Student: The target is a HEAT repeat-containing protein from Rubritalea: MADALWMRLREVRWGDYEVSTGKAERLDKLLQDLASRKEARAMRASQDVWRLLCSGGIRSAAVPVIPFLVEIIDVSGDNVRCEILDILKSCALGVDKLESALGEQLREALITARNDLFWLRRKAKGDVAIAVESFYDAAV

The starting minibinder is: LEEYIKALEAIAELDEDEELSEENAKKLEKLAKKLEDLSADDLKKIVEAAQEVSKKVSAKGFNPFFKFRRKAKDKYILSQL

In silico complex, binder last:
Amino acid sequence: MADALWMRLREVRWGDYEVSTGKAERLDKLLQDLASRKEARAMRASQDVWRLLCSGGIRSAAVPVIPFLVEIIDVSGDNVRCEILDILKSCALGVDKLESALGEQLREALITARNDLFWLRRKAKGDVAIAVESFYDAAV
Amino acid sequence: LEEYIKALEAIAELDEDEELSEENAKKLEKLAKKLEDLSADDLKKIVEAAQEVSKKVSAKGFNPFFKFRRKAKDKYILSQL
């Protein structure tokens, strides 16, 4: 499973996408760190992912990243799950400001993620439940 | 803005095993209610400061800080609308 994640991350043409600062290729390592069993590493990575995708407006790199976030949340602890849901919520809150083509791509990715996270919505308790409901409410 | 930065700096100065005081937690909750009054530029500065604090804080024991940060992020994104 972890090996499959590394391989699929390497297949993404990050250069086709924009991030808020630096190079989109950085997302390869950040998503690997987000999937880390070490909570502190994953928590720090979540902040950098949010920054690259959401600071100064939602960036086009959010589109390929969303499916990976859905995959990673499957194996994450509750604190990391909340951070991932926070990233998803931010993308949903900002999608209407994007130009028509990018906005449609991001909306489709968010709707798919919303559907794929139904299991978590049913199962979640505490802070995770609050976070997933917030994402659900933000995602059209 | 200055009140927000000072509160965040106080949290950043805590040792790894220190917990956020009840006084500081209540201060963050009060400041969170005022976020709607801030400009987009001020919200961006607050979010950036909070993200730097997040890199230093243990997830355990700083729950009010994480709640504040999420609210600030939400307001920032919506201020772009």

Tutor: The structures and binding outcomes we discuss are all computational estimates, and none has been measured.

Student: Take N to E at position 24, K to P at 55 and I to F at 77. Is this variant a poorer binder than the starting design?

Tutor: Yes, it is predicted to be poorer, and no reliable bound arrangement emerges. In the starting binder, N24 makes no lasting contact, K55 forms a salt bridge with target D48, and I77 rests against target W50, S90 and L93. Proline removes that charge and may disrupt helix 3, while phenylalanine may crowd the site around position 77.

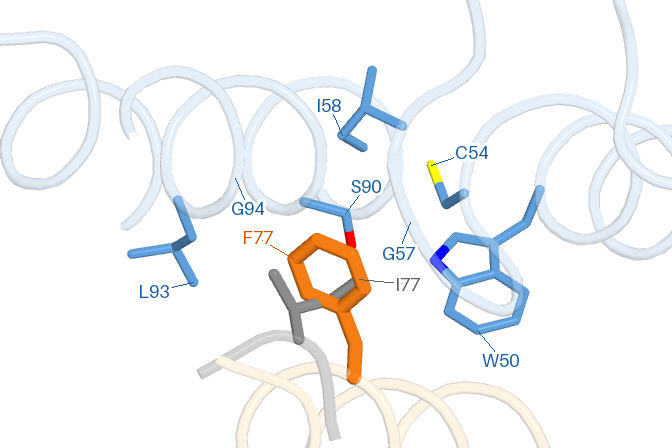
I to F at binder position 77 near target W50, S90 and L93, with the old side chain gray, the new one orange and target residues blue. The close-ups each come from a single predicted structure, whose polar contacts are dashed; the text counts only contacts that most of the models share.

Student: Should R to Y at position 70 with K to M at 73 bind worse than the starting design?

Tutor: Yes, it should bind worse, again without a dependable placement. Both positions lie in binder helix 4. R70 pairs with target E83, while K73 pairs with target D86, hydrogen-bonds to Q47 and lies against W50. Neutral replacements cannot form those salt bridges, which may explain the loss.

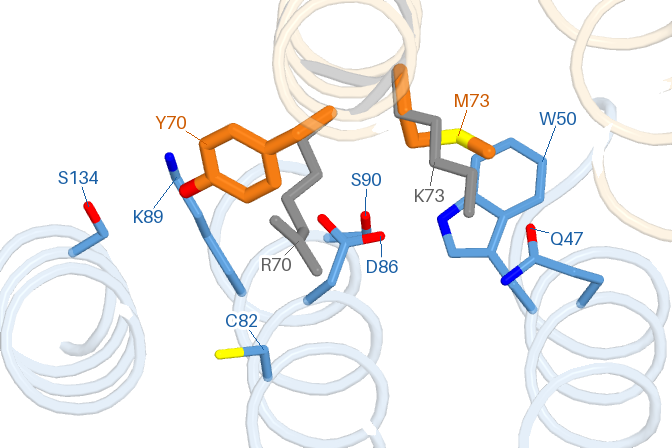
R to Y at position 70 and K to M at 73, overlaid on the earlier pose near target Q47, W50 and D86.

Student: Does S to A at position 54 with K to R at 73 lose or gain affinity?

Tutor: It gains a great deal of predicted affinity and becomes the best design so far. Binder A54 touches target Q47 as serine did, R73 keeps lysine's partners, and binder F66 now meets target M43. Alanine favors helices, and arginine's broad, flat tip suits a spot between an aromatic ring and an acid. Either substitution could be responsible.

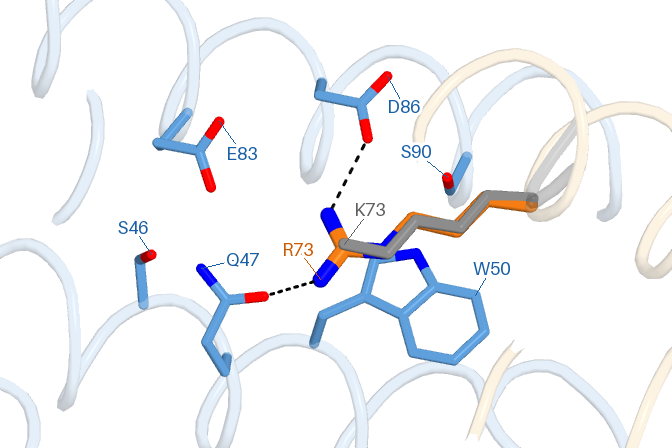
K to R at position 73 among target Q47, W50, E83 and D86.

Student: Does F to N at position 62 with Q to L at 80 retain, exceed or fall short of the binding of the best design so far?

Tutor: It is predicted to exceed it, so both substitutions carry forward. Binder position 62 has no stable contact either way. At the end of helix 4, Q80 only grazes target G56 and G57, whereas L80 settles against G56 and K97, with a backbone hydrogen bond to K97. A snugger fit there is a plausible reason, though it is not tested alone.

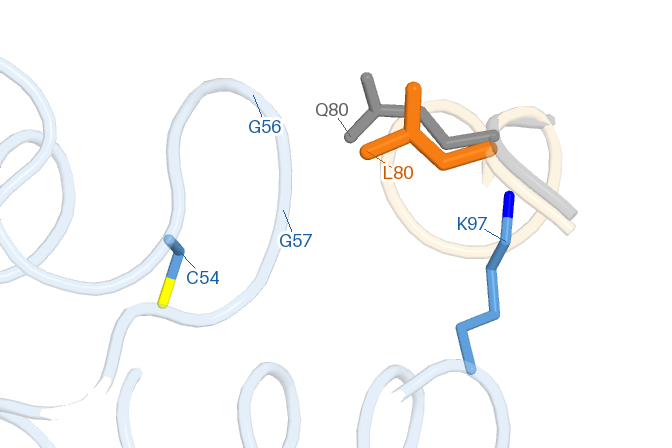
Q to L at position 80 beside target G56, G57 and K97.

Student: Is the variant with A to S at position 54 and R to F at 69 a poorer binder?

Tutor: Yes, far poorer in the prediction. Binder position 54 still touches target Q47. R69 hydrogen-bonds to Q47 and pairs with target E83, but phenylalanine merely leans on Q47. Binder Q51 also leaves target W50, and binder K55 stops packing against target R44 and Q47. The bulky ring may be unsettling its neighbors.

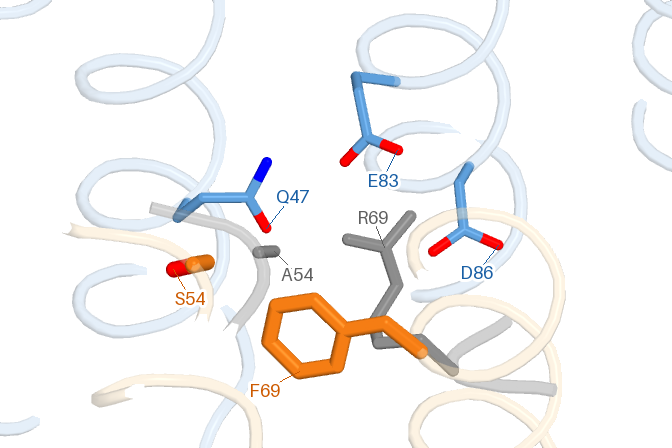
R to F at position 69 and A to S at 54, with target Q47, E83 and D86.

Student: Should K to H at position 44, Q to L at 51 and L to W at 81 weaken binding?

Tutor: Yes, binding should be weaker. Binder H44 gains a hydrogen bond to target S55, and W81 lies against target K97, both firmer contacts than before. But binder L51 sits against target Q47 and R51 instead of W50, and binder N63 loses its hydrogen bond to target D127. Those losses may outweigh the additions.

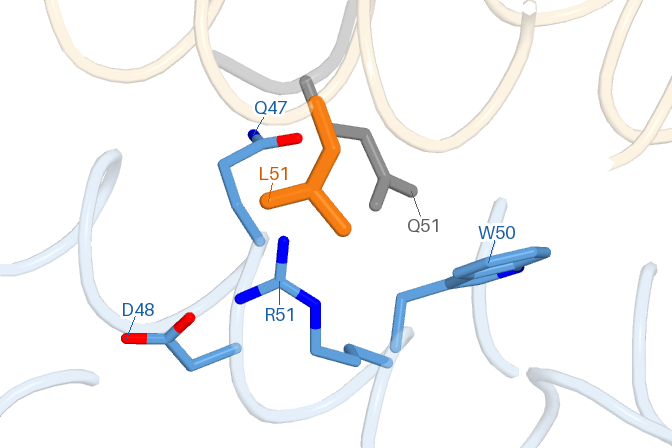
Q to L at position 51 near target Q47, W50 and R51.

Student: With Y to F at position 76, I to P at 77 and L to F at 80, is affinity lost or gained?

Tutor: Much of the predicted affinity is lost. Binder Y76 and I77 both press on target W50, with Y76 also hydrogen-bonding to the target's G56 backbone and I77 reaching L93. Their replacements hold no contact, F80 only brushes W50, and the binder shifts. Proline probably distorts helix 4, and phenylalanine lacks tyrosine's hydroxyl.

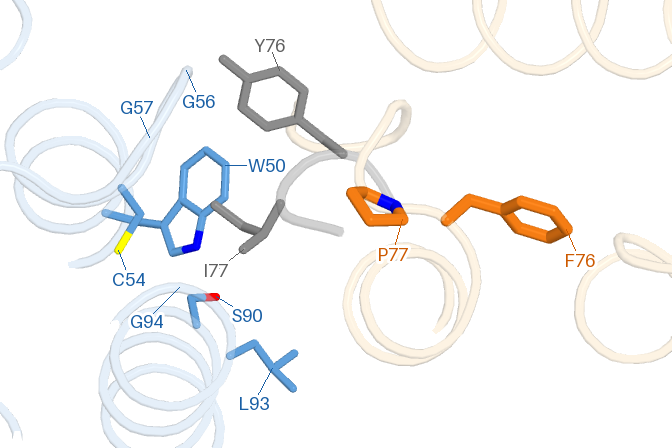
I to P at position 77 and Y to F at 76 near target W50, G56 and L93.

Student: Does L to P at position 1, E to K at 36 and A to S at 40 retain, exceed or fall short of the best design so far?

Tutor: It exceeds it in predicted binding, and all three carry forward. These binder positions, at the chain's start and in helices 2 and 3, have no lasting target contact before or after, so the contacts do not explain the gain.

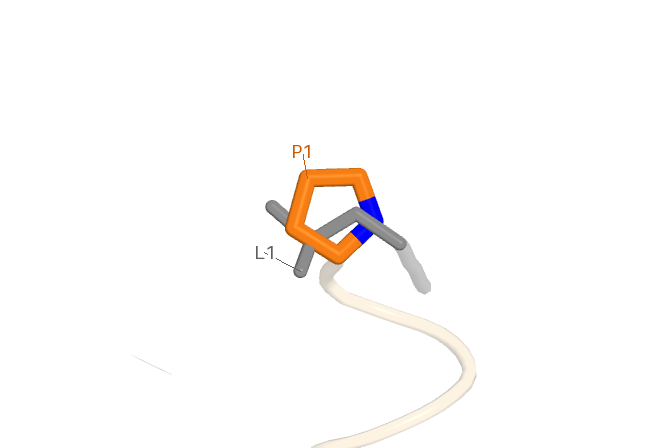
L to P at position 1, with no target residue close enough to draw.

Student: Do K to H at position 55, F to M at 66 and L to P at 80 make a poorer binder?

Tutor: Yes, a poorer one is predicted. Binder K55 lies along target R44 and Q47 and pairs with D48, while the shorter, mostly neutral histidine only skims that surface. Binder M66 loses phenylalanine's firm contact with target M43, and P80 gives up target G56 and the hydrogen bond to K97. Any of these could contribute.

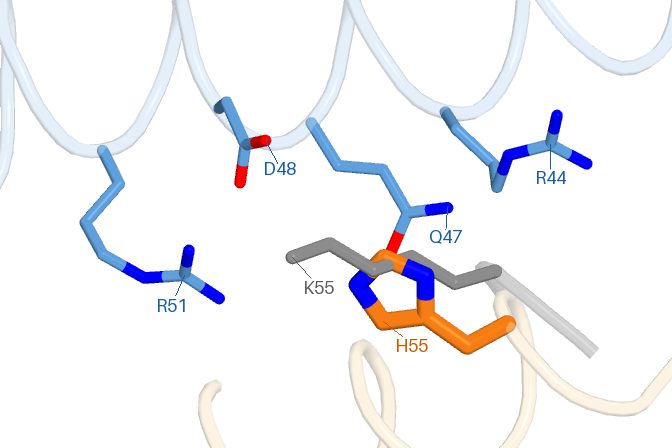
K to H at position 55 near target R44, Q47, D48 and R51.

Student: Should E to D at position 48 with L to H at 80 bind worse?

Tutor: No, it should bind about the same, so the best design so far stays. The shorter aspartate loses binder E48's salt bridge to target R51. Binder H80 still touches target G56 but drops the backbone hydrogen bond to K97. Neither bond appears essential.

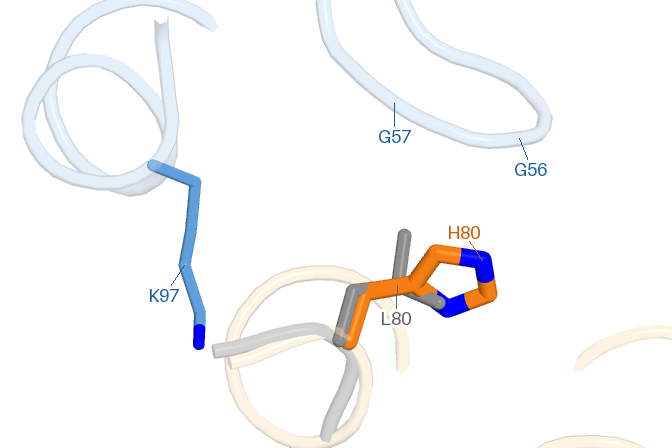
L to H at position 80 beside target G56, G57 and K97.

Student: Does affinity fall or rise with Q to T at position 51, A to H at 54 and A to L at 59?

Tutor: It is predicted to fall. Binder H54 adds contact with target M43 and a hydrogen bond to Q47. However, binder T51 trades target W50 for Q47, L59 loses alanine's contact with target N79, and binder F66 leaves M43. Larger side chains at 54 and 59 may fit poorly between the surfaces.

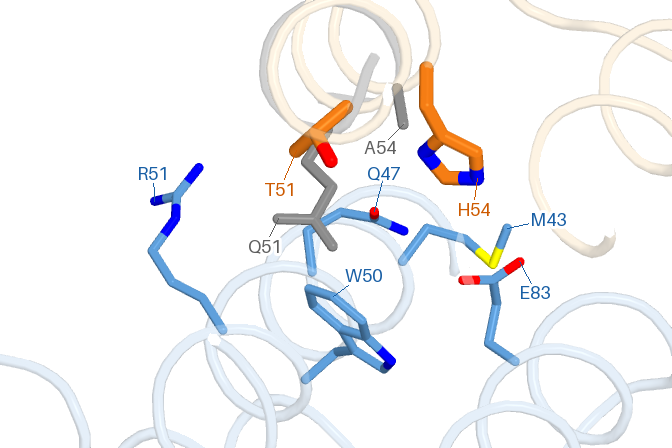
A to H at position 54 and Q to T at 51 near target M43, Q47 and W50.

Student: Does Q to Y at position 51 with R to V at 73 retain, exceed or fall short of the current binding?

Tutor: It falls far short in the prediction, with no trustworthy docked structure. Binder Q51 and R73 both touch target W50. Valine is probably too short to replace arginine there and cannot bond with target Q47 or D86, while tyrosine adds bulk nearby.

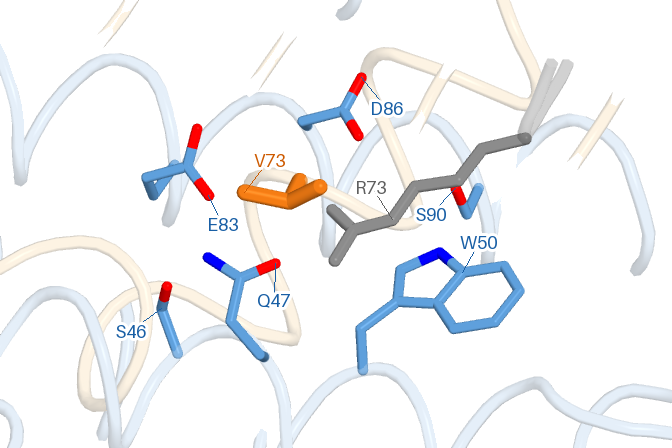
R to V at position 73, overlaid on the earlier pose near target Q47, W50 and D86.

Student: Is the variant with E to M at position 48, A to S at 54 and R to E at 73 a poorer binder?

Tutor: No, it is predicted to be equivalent, and it is not carried forward. Binder E73 still lies on target W50 but loses the bond to Q47 and puts a negative charge near D86. Meanwhile binder R69 pairs with D86, binder M48 and Q51 pack and hydrogen-bond with target R51, and S54 stays on Q47. These contacts may compensate, so a positive charge at 73 is not indispensable in every setting.

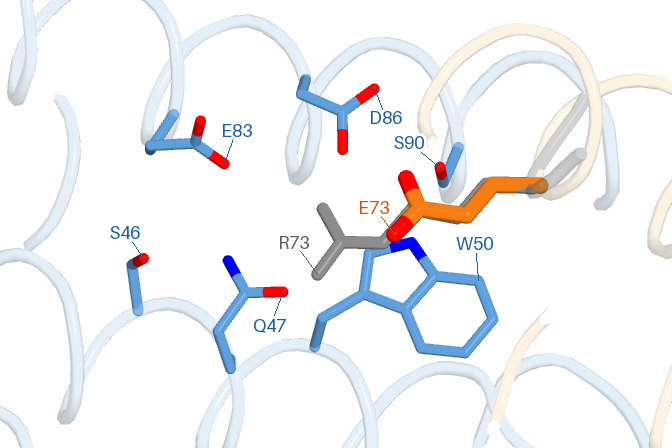
R to E at position 73 among target Q47, W50, E83 and D86.

Student: Should R to F at position 73 with L to E at 80 bind worse?

Tutor: Yes, it should bind far worse, and its placement is uncertain. Phenylalanine is rigid and lacks the polar tip that binder R73 offers target Q47 and D86. Glutamate puts a charge where leucine rests on target G56. Their separate effects are unknown.

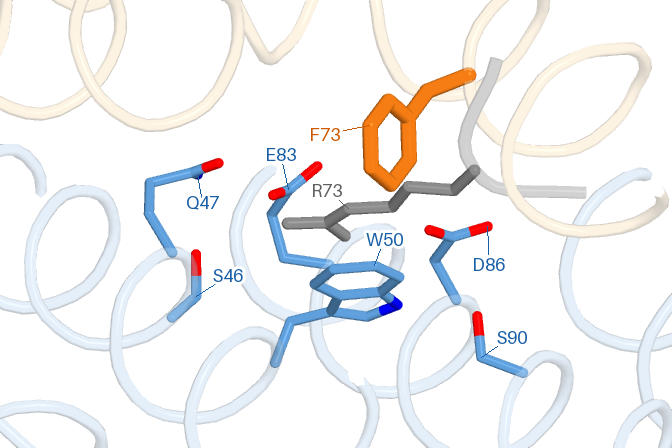
R to F at position 73, overlaid on the earlier pose near target Q47, W50 and D86.

Student: Do Q to E at position 51, Y to F at 76 and I to F at 77 lose or gain affinity?

Tutor: They bring a large predicted loss. Binder E51 stays on target W50, and F77 extends beyond W50 and L93 to target C54, I58, S90 and G94. Yet binder F76 loses both W50 and the G56 hydrogen bond, and binder K55 lets go of target R44, Q47 and D48. Wider contact at one position seems unable to offset disruption around it.

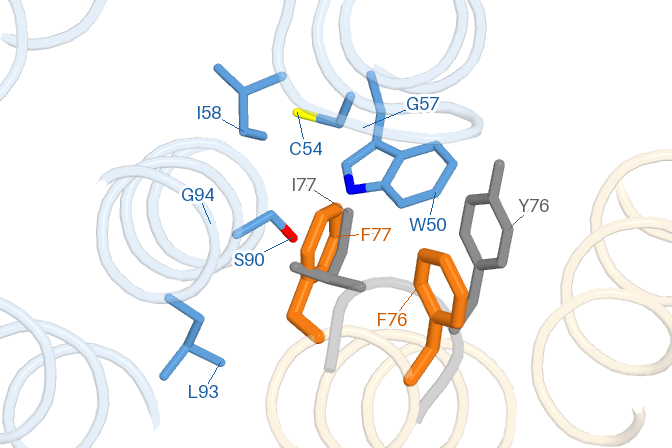
I to F at position 77 and Y to F at 76 near target W50, C54, I58 and L93.

Student: With A to S at position 54, F to L at 66 and L to Q at 80, is binding retained, exceeded or reduced?

Tutor: Predicted binding is reduced. Binder S54 adds a hydrogen bond to target Q47, but L66 hardly reaches target M43, and Q80 touches target K97 without the backbone bond or the G56 contact. As with methionine earlier, leucine at 66 seems a weak stand-in for the aromatic ring.

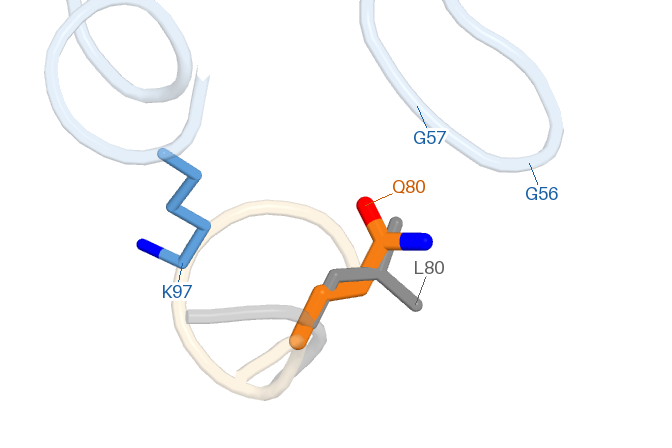
L to Q at position 80 beside target G56, G57 and K97.

Student: Do K to A at position 55 and R to K at 73 give a poorer binder?

Tutor: Yes, the prediction is poorer. Binder A55 cannot pair with target D48 and scarcely meets R44 and Q47. Binder K73 keeps target W50 but loses the bonds to Q47 and D86, and binder Q51, A54 and F66 lose their earlier packing. Preserving the charge at 73 does not guarantee arginine's contacts.

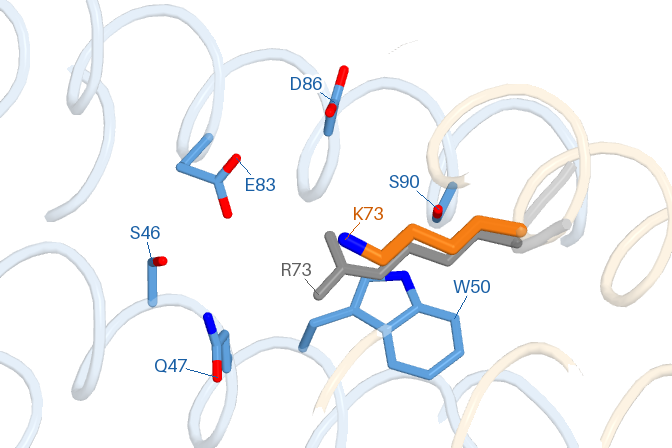
R to K at position 73 among target Q47, W50 and D86.

Student: Should K to E at position 36, R to L at 69 and D to T at 74 bind worse?

Tutor: No, it should bind better, and the substitutions are kept. Binder position 36 returns to its starting residue, still without contact. Binder D74 pairs with target K89 and touches L93 but sits near the like-charged D86, whereas neutral T74 hydrogen-bonds to K89 without that repulsion. Binder L69 gives up arginine's bonds to target Q47 and E83, but R73 now pairs with E83, binder K67 with target D127, and A59 meets target M43. Relieved repulsion may help, though no substitution is isolated.

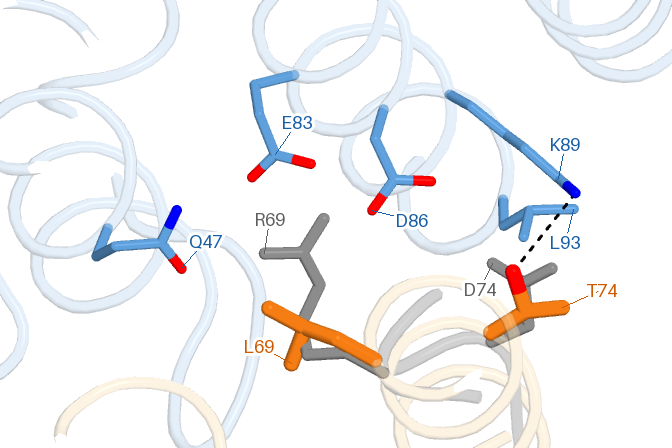
D to T at position 74 and R to L at 69 near target Q47, E83, D86 and K89.

Student: Which design is best overall?

Tutor: That variant, which is predicted to bind far better than the starting design, with a confidently modelled interface. Its sequence is: PEEYIKALEAIAELDEDEELSEENAKKLEKLAKKLEDLSSDDLKKIVEAAQEVAKKVSAKGNNPFFKFLRKARTKYILSLL

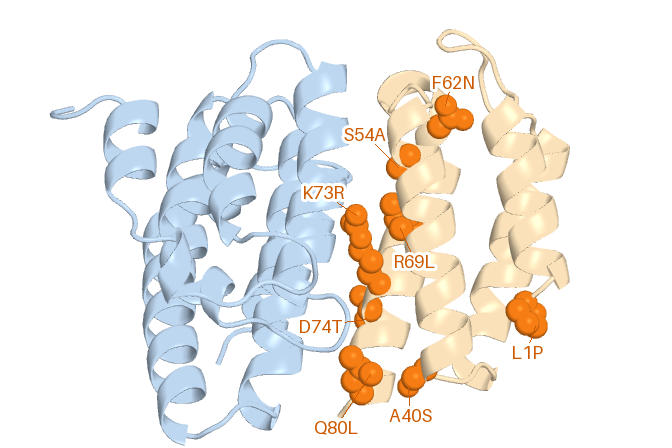
The final complex, with the target pale blue, the binder pale orange and side chains that differ from the start as orange spheres.

Student: What does this target want from a binder?

Tutor: The predictions favor surrounding target W50 with binder V47, Q51, R73, Y76 and I77. Tyrosine at 76 also bonds to the target's G56 backbone, and isoleucine at 77 fits against S90 and L93. They favor positive side chains facing the target's acids: binder K55 for D48, K67 for D127, R70 for E83, and R73 for E83 and D86. Small residues suit binder positions 54 and 59, an aromatic ring at 66 covers target M43, and a neutral polar residue at 74 meets target K89. Leucine is favored at binder position 80, with histidine apparently tolerated.

The predictions disfavor proline in the contacting helices, hydrophobic replacements at 73, phenylalanine at 69, 76 or 77, and replacing binder Q51 or K55. Since substitutions always come in groups here, each preference remains an inference.